Client: The target is a thioredoxin-like [2Fe-2S] ferredoxin from Lactonifactor, and the binder is a 64-residue minibinder.

Target sequence: MKETKHEAEQQLEEILEYYSSLENRGEQNTIKEMLWELQEAYGSIPVWLSERAAKAAGVKLSFIRVLLRLSPSLKEIPYSHEILICTGERCHRKGSKDLLAILKKELQIGKNGVSKDGSMYLRTQNCLKHCRTAPNAVIDGEWYYGRSPEEILEVIRNL

Starting design: GSDKKIDEIVEAFKDLLEKMKEAGIDDEAEIIDNFLEKLQNAPDDVDDEELIDALYKEYEKYLQ

Predicted complex (target, then binder):
């Protein structure tokens, strides 16, 4: 690991750059292809990723979000904020389990992963193959490596 | 916010699709693609009733 970026972060950046360079970037089929690739790389399409897709395609965010809701193969995460915590048993990461427990308590996360006020969606994903920098978190598309629970809570409080 | 407007647009469009199916229009994929094209070209502040009205006028000749 010579680079600081998570593999999934790099994949998302590469997909967005490729599609933004296409002459037909605003055509519906091209947009659907981009969204499918983003979903393959990230697992779902939260609002922050839809915003980036809209910018890459040169279309309105509302168009992307309606397209997602009318496309059965694409999975929109519609909450205002998305928090992803990387968890993996392969990695000797002492902080990921503690971070997750603290976030669930402080944000009052329900069984469906949604905070009490309905604005935040907390999810986990097994090892994104970047365990050396654990704990790994993605908060509204910004990647955080090796941060304390207090640092992560401060980021969330300022959303 | 924008979430409420998007939800309203989708619900109105689903109602339109149901009415079109009752009228014998069964090309759902083409209908959806045309709706998305209309949405893509609409100004950001277009009311969803105006969008649905425009789509109804386009498909009106097929409703009998």
């Amino acid at each position: 690991m010579k680079e600081t970026k998570h593999e999934a972060e790099q994949q998302l950046e590469e997909i967005l750059e490729y599609y933004s360079s296409l002459e037909n970037r605003g055509e519906q089929n091209t947009i659907k292809e981009m969204l499918w690739e983003l979903q393959e790389a990230y697992g779902s399409i939260p609002v922050w990723l839809s915003e980036r897709a809209a910018k890459a395609a040169g279309v309105k965010l509302s168009f992307i979000r309606v397209l997602l809701r009318l496309s059965p193969s694409l999975k929109e995460i519609p909450y205002s904020h998305e928090i992803l915590i990387c968890t993996g048993e392969r990695c000797h990461r002492k902080g990921s389990k503690d971070l997750l427990a603290i976030l669930k308590k402080e944000l009052q996360i329900g069984k469906n992963g949604v905070s009490k006020d309905g604005s935040m969606y907390l999810r986990t994903q097994n090892c994104l193959k970047h365990c050396r920098t654990a704990p790994n978190a993605v908060i509204d598309g910004e990647w955080y490596y090796g941060r304390s629970p207090e640092e992560i809570l401060e980021v969330i409080r300022n959303l | 916010g924008s979430d409420k407007k998007i939800d309203e647009i989708v619900e109105a469009f689903k109602d339109l699709l149901e009415k079109m199916k009752e009228a014998g229009i069964d090309d759902e994929a083409e209908i959806i693609d045309n709706f998305l094209e209309k949405l893509q070209n609409a100004p950001d502040d277009v009311d969803d009733e105006e969008l649905i009205d425009a789509l109804y006028k386009e498909y009106e000749k097929y409703l009998q």

How does the binder sit?

Consultant: Its first two helices lie against a target helix bearing Phe63, Val66 and Leu70. Binder Asp3 and Asp7 form salt bridges with target Arg65 and Arg69, while helix 2 also reaches target Gly26, Gln28 and Lys60. All structures and outcomes here are a model's predictions, plausible but unverified by measurement.

Client: How does a mutant with Gly1 to Ser, Ile6 to Leu and Leu36 to Lys fare?

Consultant: Gly1 has no steady contact, Ile6 rests against target Ser62, Arg65 and Arg69, and Leu36 against target Gln28, Phe63 and Leu67. The mutant is predicted to strengthen binding and becomes the running best. The binder shifts, with Leu6 against Arg65. Lys36 lies along Phe63 and hydrogen-bonds to the target's Gly26 backbone, a dual role that may help, though no change is isolated.

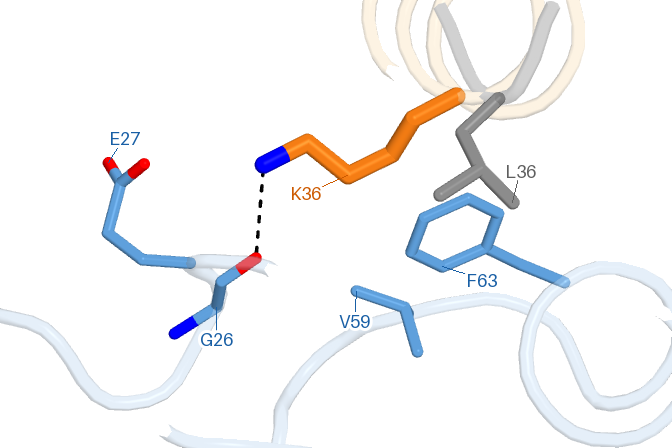
Leu36 to Lys near target Gly26 and Phe63, with the old side chain gray, the new orange and target residues blue. Throughout, dashed lines are the polar contacts of just the one model drawn; the text counts only contacts that most of the models share.

Client: What about Leu6 to Val, Leu17 to Ala and Gln40 to Asp?

Consultant: Leu6 meets target Arg65, Leu17 has no steady contact, and Gln40, in helix 2, hydrogen-bonds to the target backbone at Gly58 and Lys60. This is a predicted loss. Val6 touches more of the target helix, but Asp40 only grazes Lys60, perhaps being too short, and binder Lys36 loses its hydrogen bond.

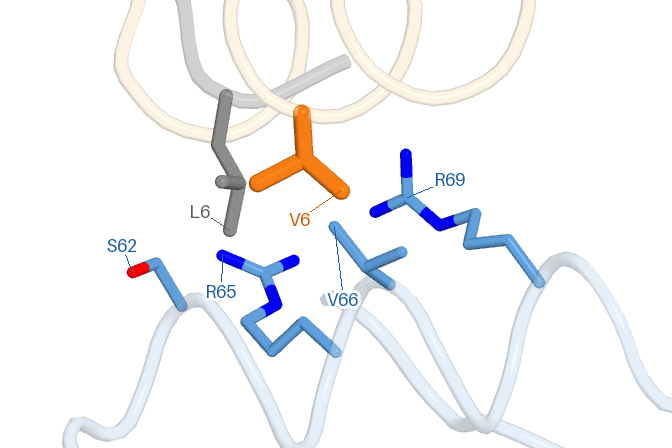
Leu6 to Val beside target Ser62, Arg65, Val66 and Arg69.

Client: And Ile32 to Met, Asp33 to Ser and Lys36 to Tyr?

Consultant: Ile32 nestles against target Gln28, Phe63 and Leu70, Asp33 hydrogen-bonds to Gln28, and Lys36 to Gly26. The changes are predicted to weaken binding greatly. No reliable placement emerges, so disrupted helix 2 contacts are only a suspected cause.

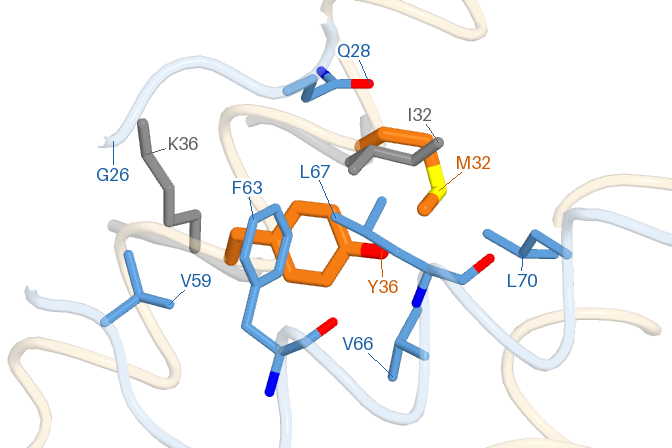
Lys36 to Tyr and Ile32 to Met near target Gln28, Phe63 and Leu70.

Client: What do Asp3 to Asn and Ala42 to Ser do?

Consultant: Asp3 pairs with target Arg65, while Ala42, in the loop after helix 2, now lacks a steady contact. They are predicted to boost binding, and both join the running best. Asn3 hydrogen-bonds to Arg65 and the target's Pro78 backbone, and Ser42 to target Lys60. These bonds may outweigh the lost salt bridge.

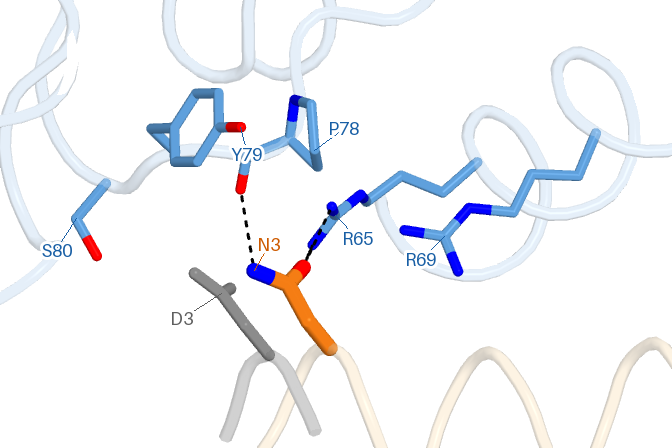
Asp3 to Asn beside target Arg65, Arg69 and Pro78.

Client: Suppose we take Asp7 to Ala, Asp33 to Ser and Lys36 to Ala.

Consultant: Those residues make polar links to target Arg69, Gln28 and Gly26, respectively. A large loss is predicted, with the binder's position uncertain. The smaller side chains probably cannot maintain those links.

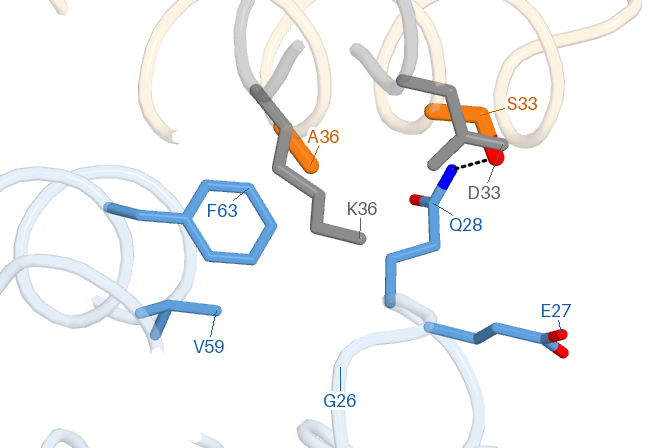
Lys36 to Ala and Asp33 to Ser near target Gly26, Gln28 and Phe63.

Client: How about Phe13 to Gly with Asp44 to Glu?

Consultant: Phe13, in helix 1, touches target Leu70, and loop residue Asp44 brushes target Lys60. The pair is predicted to destabilize the complex severely, leaving no dependable arrangement. Glycine removes a large hydrophobic side chain and favors helices poorly, making it the likelier culprit.

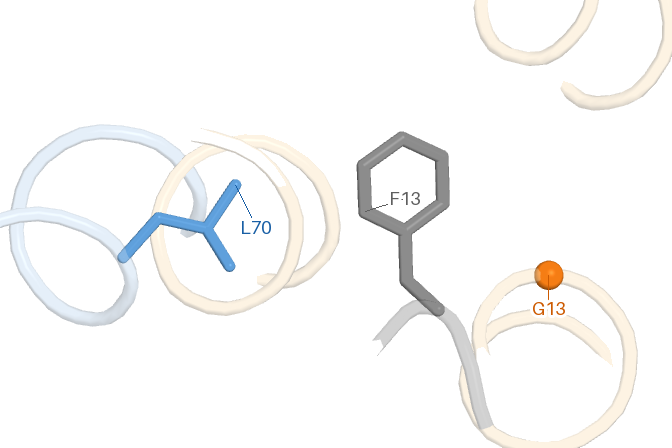
Phe13 to Gly beside target Leu70.

Client: And Lys5 to Tyr with Leu6 to Ile?

Consultant: Lys5 has no steady contact, while Leu6 leans on target Arg65 and Arg69. This mutant is inferior by the score. The binder shifts, neither new residue holds a contact, and binder Asn3 and Asp7 lose their links to those arginines. A loosened helix 1 may be responsible.

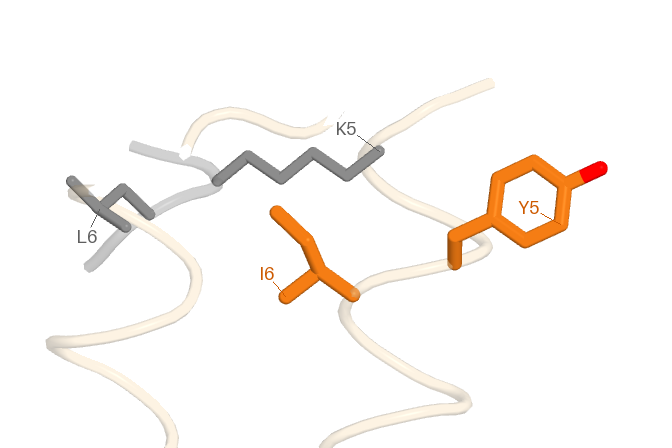
Leu6 to Ile and Lys5 to Tyr, with no target residue close enough to draw.

Client: What happens with Leu6 to Ile, Leu16 to Ala and Lys36 to Leu?

Consultant: Leu6 lies against those arginines, Leu16 has no steady contact, and Lys36 spans target Phe63 and Gly26. Predicted binding diminishes sharply, and the placement is unreliable. Leucine's side chain cannot hydrogen-bond to Gly26, which may contribute.

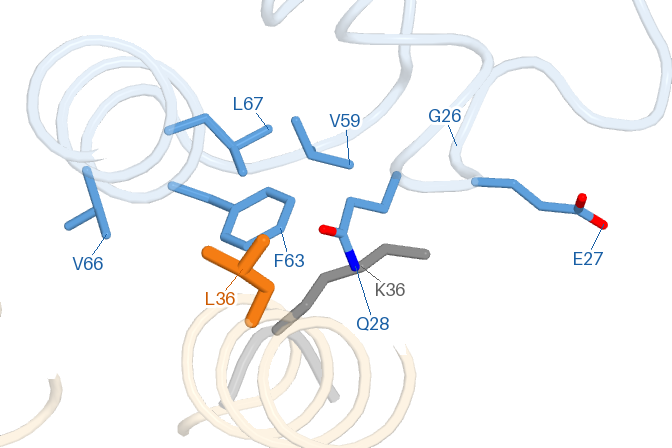
Lys36 to Leu near target Gly26, Phe63 and Leu67.

Client: What of Leu39 to Val and Gln40 to Lys?

Consultant: Leu39 sits against target Ser62 and Phe63, and Gln40 bonds to the target's Gly58 and Lys60 backbone. The mutant is far inferior by the score and finds no clear position. Valine has less reach, and lysine's side chain cannot accept a hydrogen bond as glutamine's can. Either could matter.

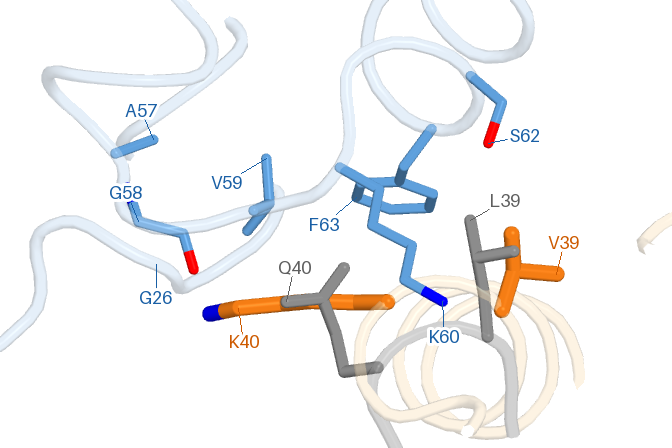
Gln40 to Lys and Leu39 to Val near target Gly58, Lys60 and Phe63.

Client: And the binder's Glu11 to Ser with Leu63 to Lys?

Consultant: They sit in helices 1 and 3, neither in steady contact with the target. The result is a predicted gain, so both enter the running best. The new residues also lack contacts. Elsewhere, binder Val10 trades target Val66 for Leu70, and Asp44 gains a backbone hydrogen bond to target Lys60, but the contacts offer no clear explanation.

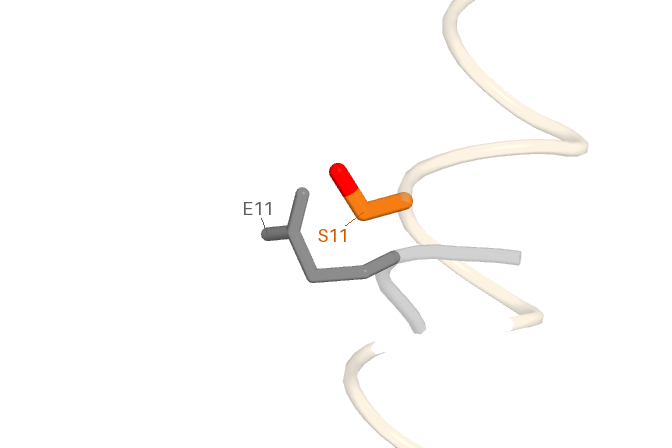
Glu11 to Ser, with no target residue near enough to draw.

Client: What about just Leu6 to Ile and Lys36 to Leu?

Consultant: Leu6 now rests on target Arg69, and Lys36 still spans Phe63 and Gly26. Restoring these starting residues is predicted to weaken binding substantially, with no trustworthy placement. That suggests at least one of the original changes at these positions matters.

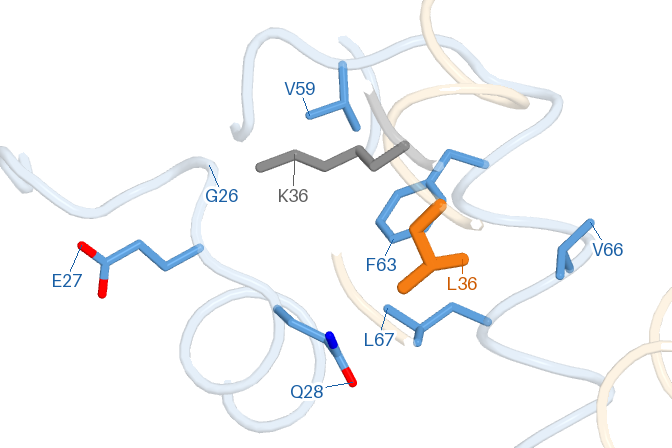
Lys36 to Leu beside target Gly26, Gln28 and Phe63.

Client: And Lys36 to Leu with Gln40 to Lys?

Consultant: Both hydrogen-bond to the target backbone, Lys36 at Gly26 and Gln40 at Gly58 and Lys60. The predicted loss is large. The binder shifts, Leu36 meets target Phe63, Leu67 and Leu70, and Lys40 takes over the Gly26 bond. Apparently this cannot make up for Gln40's lost bonds.

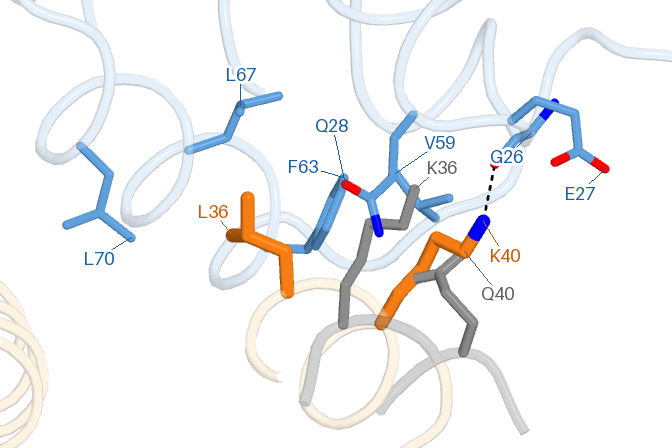
Gln40 to Lys and Lys36 to Leu near target Gly26, Val59 and Phe63.

Client: What if Lys36 to Leu and Gln40 to Lys come with Leu39 to Val?

Consultant: Alongside those backbone bonds, Leu39 contacts target Ser62, Phe63 and Lys60. This combination is predicted to destabilize the complex greatly. The binder moves, Leu36 spreads over the hydrophobic patch, Val39 touches target Phe63 and Val66, and Lys40 bonds to Gly26. Broader hydrophobic contact again seems insufficient.

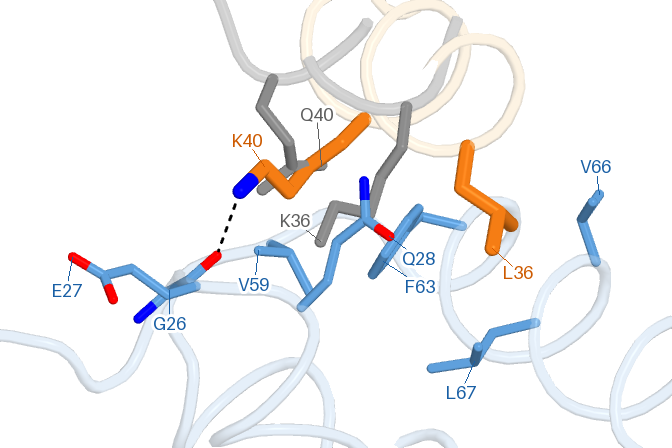
Lys36 to Leu and Gln40 to Lys near target Gly26, Phe63 and Val66.

Client: How do Leu6 to Ile and Val46 to Ala compare?

Consultant: Leu6 touches target Arg69, and loop residue Val46 makes a backbone hydrogen bond with target Ser62. The pair is predicted to diminish binding. Ile6 adds contact with target Ser62 and Arg65, but Ala46 disengages and binder Asp44 loses its Lys60 bond. Valine may help hold the loop in shape.

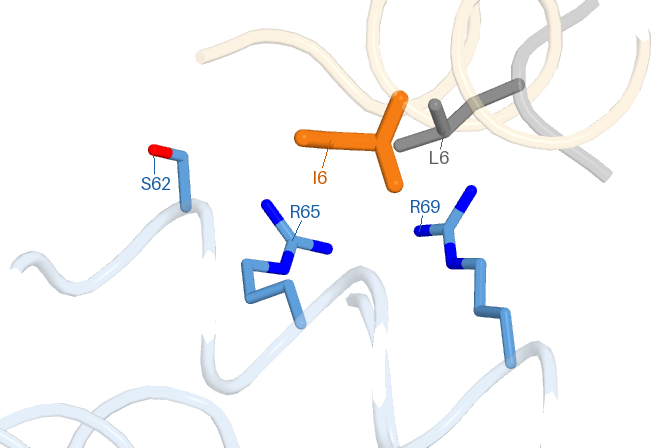
Leu6 to Ile beside target Ser62, Arg65 and Arg69.

Client: And Leu6 to Ile with Gln40 to Lys?

Consultant: Leu6 lies on target Arg69, and Gln40 holds the target's Gly58 to Lys60 loop. By the score, the mutant is much inferior. The binder shifts, Ile6 loses contact, Lys40 only skims Lys60, and binder Asn3 releases Arg65 and Arg69. Both helices seem to lose their footing.

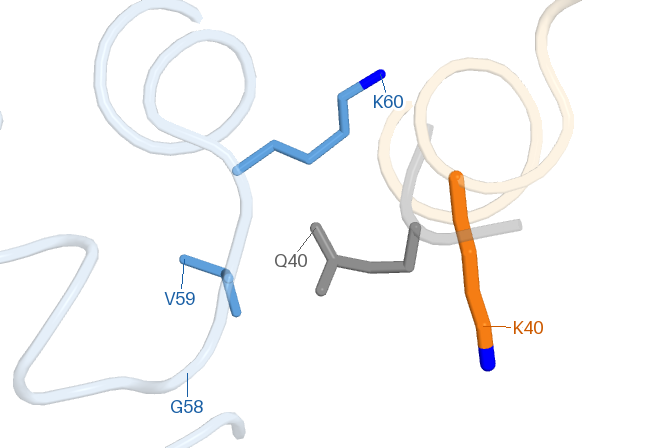
Gln40 to Lys beside target Gly58, Val59 and Lys60.

Client: What about Asp33 to Thr and Lys36 to Leu?

Consultant: Asp33 hydrogen-bonds to target Gln28, and Lys36 to target Gly26. A steep loss is predicted, with no convincing arrangement. Helix 2 may lose its hold on that target loop.

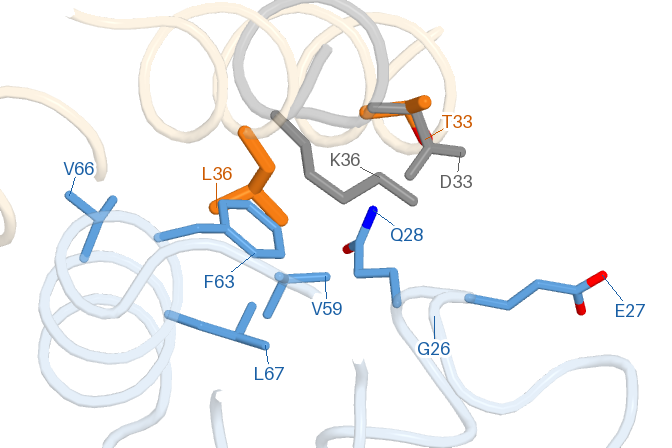
Lys36 to Leu and Asp33 to Thr near target Gly26, Gln28 and Phe63.

Client: Which design is best overall?

Consultant: The one carrying Ser1, Asn3, Leu6, Ser11, Lys36, Ser42 and Lys63. It is predicted to bind far better than the start, with a confidently modelled interface.

Final design: SSNKKLDEIVSAFKDLLEKMKEAGIDDEAEIIDNFKEKLQNSPDDVDDEELIDALYKEYEKYKQ

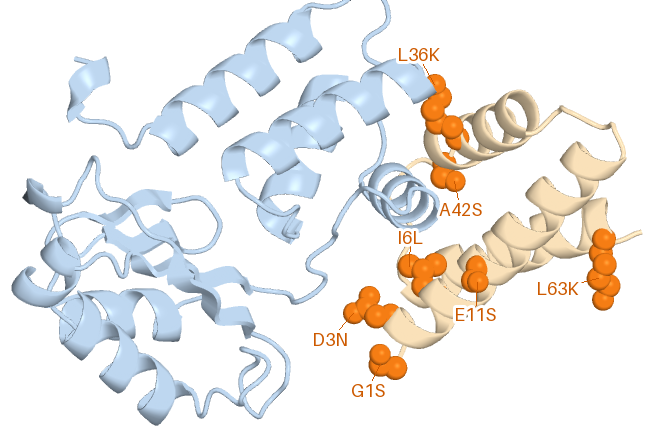
The whole final complex, with the target pale blue, the binder pale orange and changed side chains as orange spheres.

Client: So what does this target want?

Consultant: The predictions favor a hydrophobic center with polar anchors around it. Binder Val10, Ile32, Phe35, Leu39, Leu51 and Leu55 cover target Phe63, Val66 and Leu70. Neutral Asn3, acidic Asp7 and Asp48, and nonpolar Leu6 suit target Arg65 and Arg69. Helix 2 does best with hydrogen-bonding side chains: Asp33 for target Gln28, long Lys36 for Gly26, and the Gln40 amide for the Gly58 and Lys60 backbone. The binder loop from Ser42 to Val46 grips target Lys60 to Ser62, largely through backbone bonds.

They disfavor replacing Asp33, Lys36 or Gln40, returning to Ile6, or shrinking Phe13, Leu39 or Val46. These changes all come in combinations, so their individual costs remain uncertain.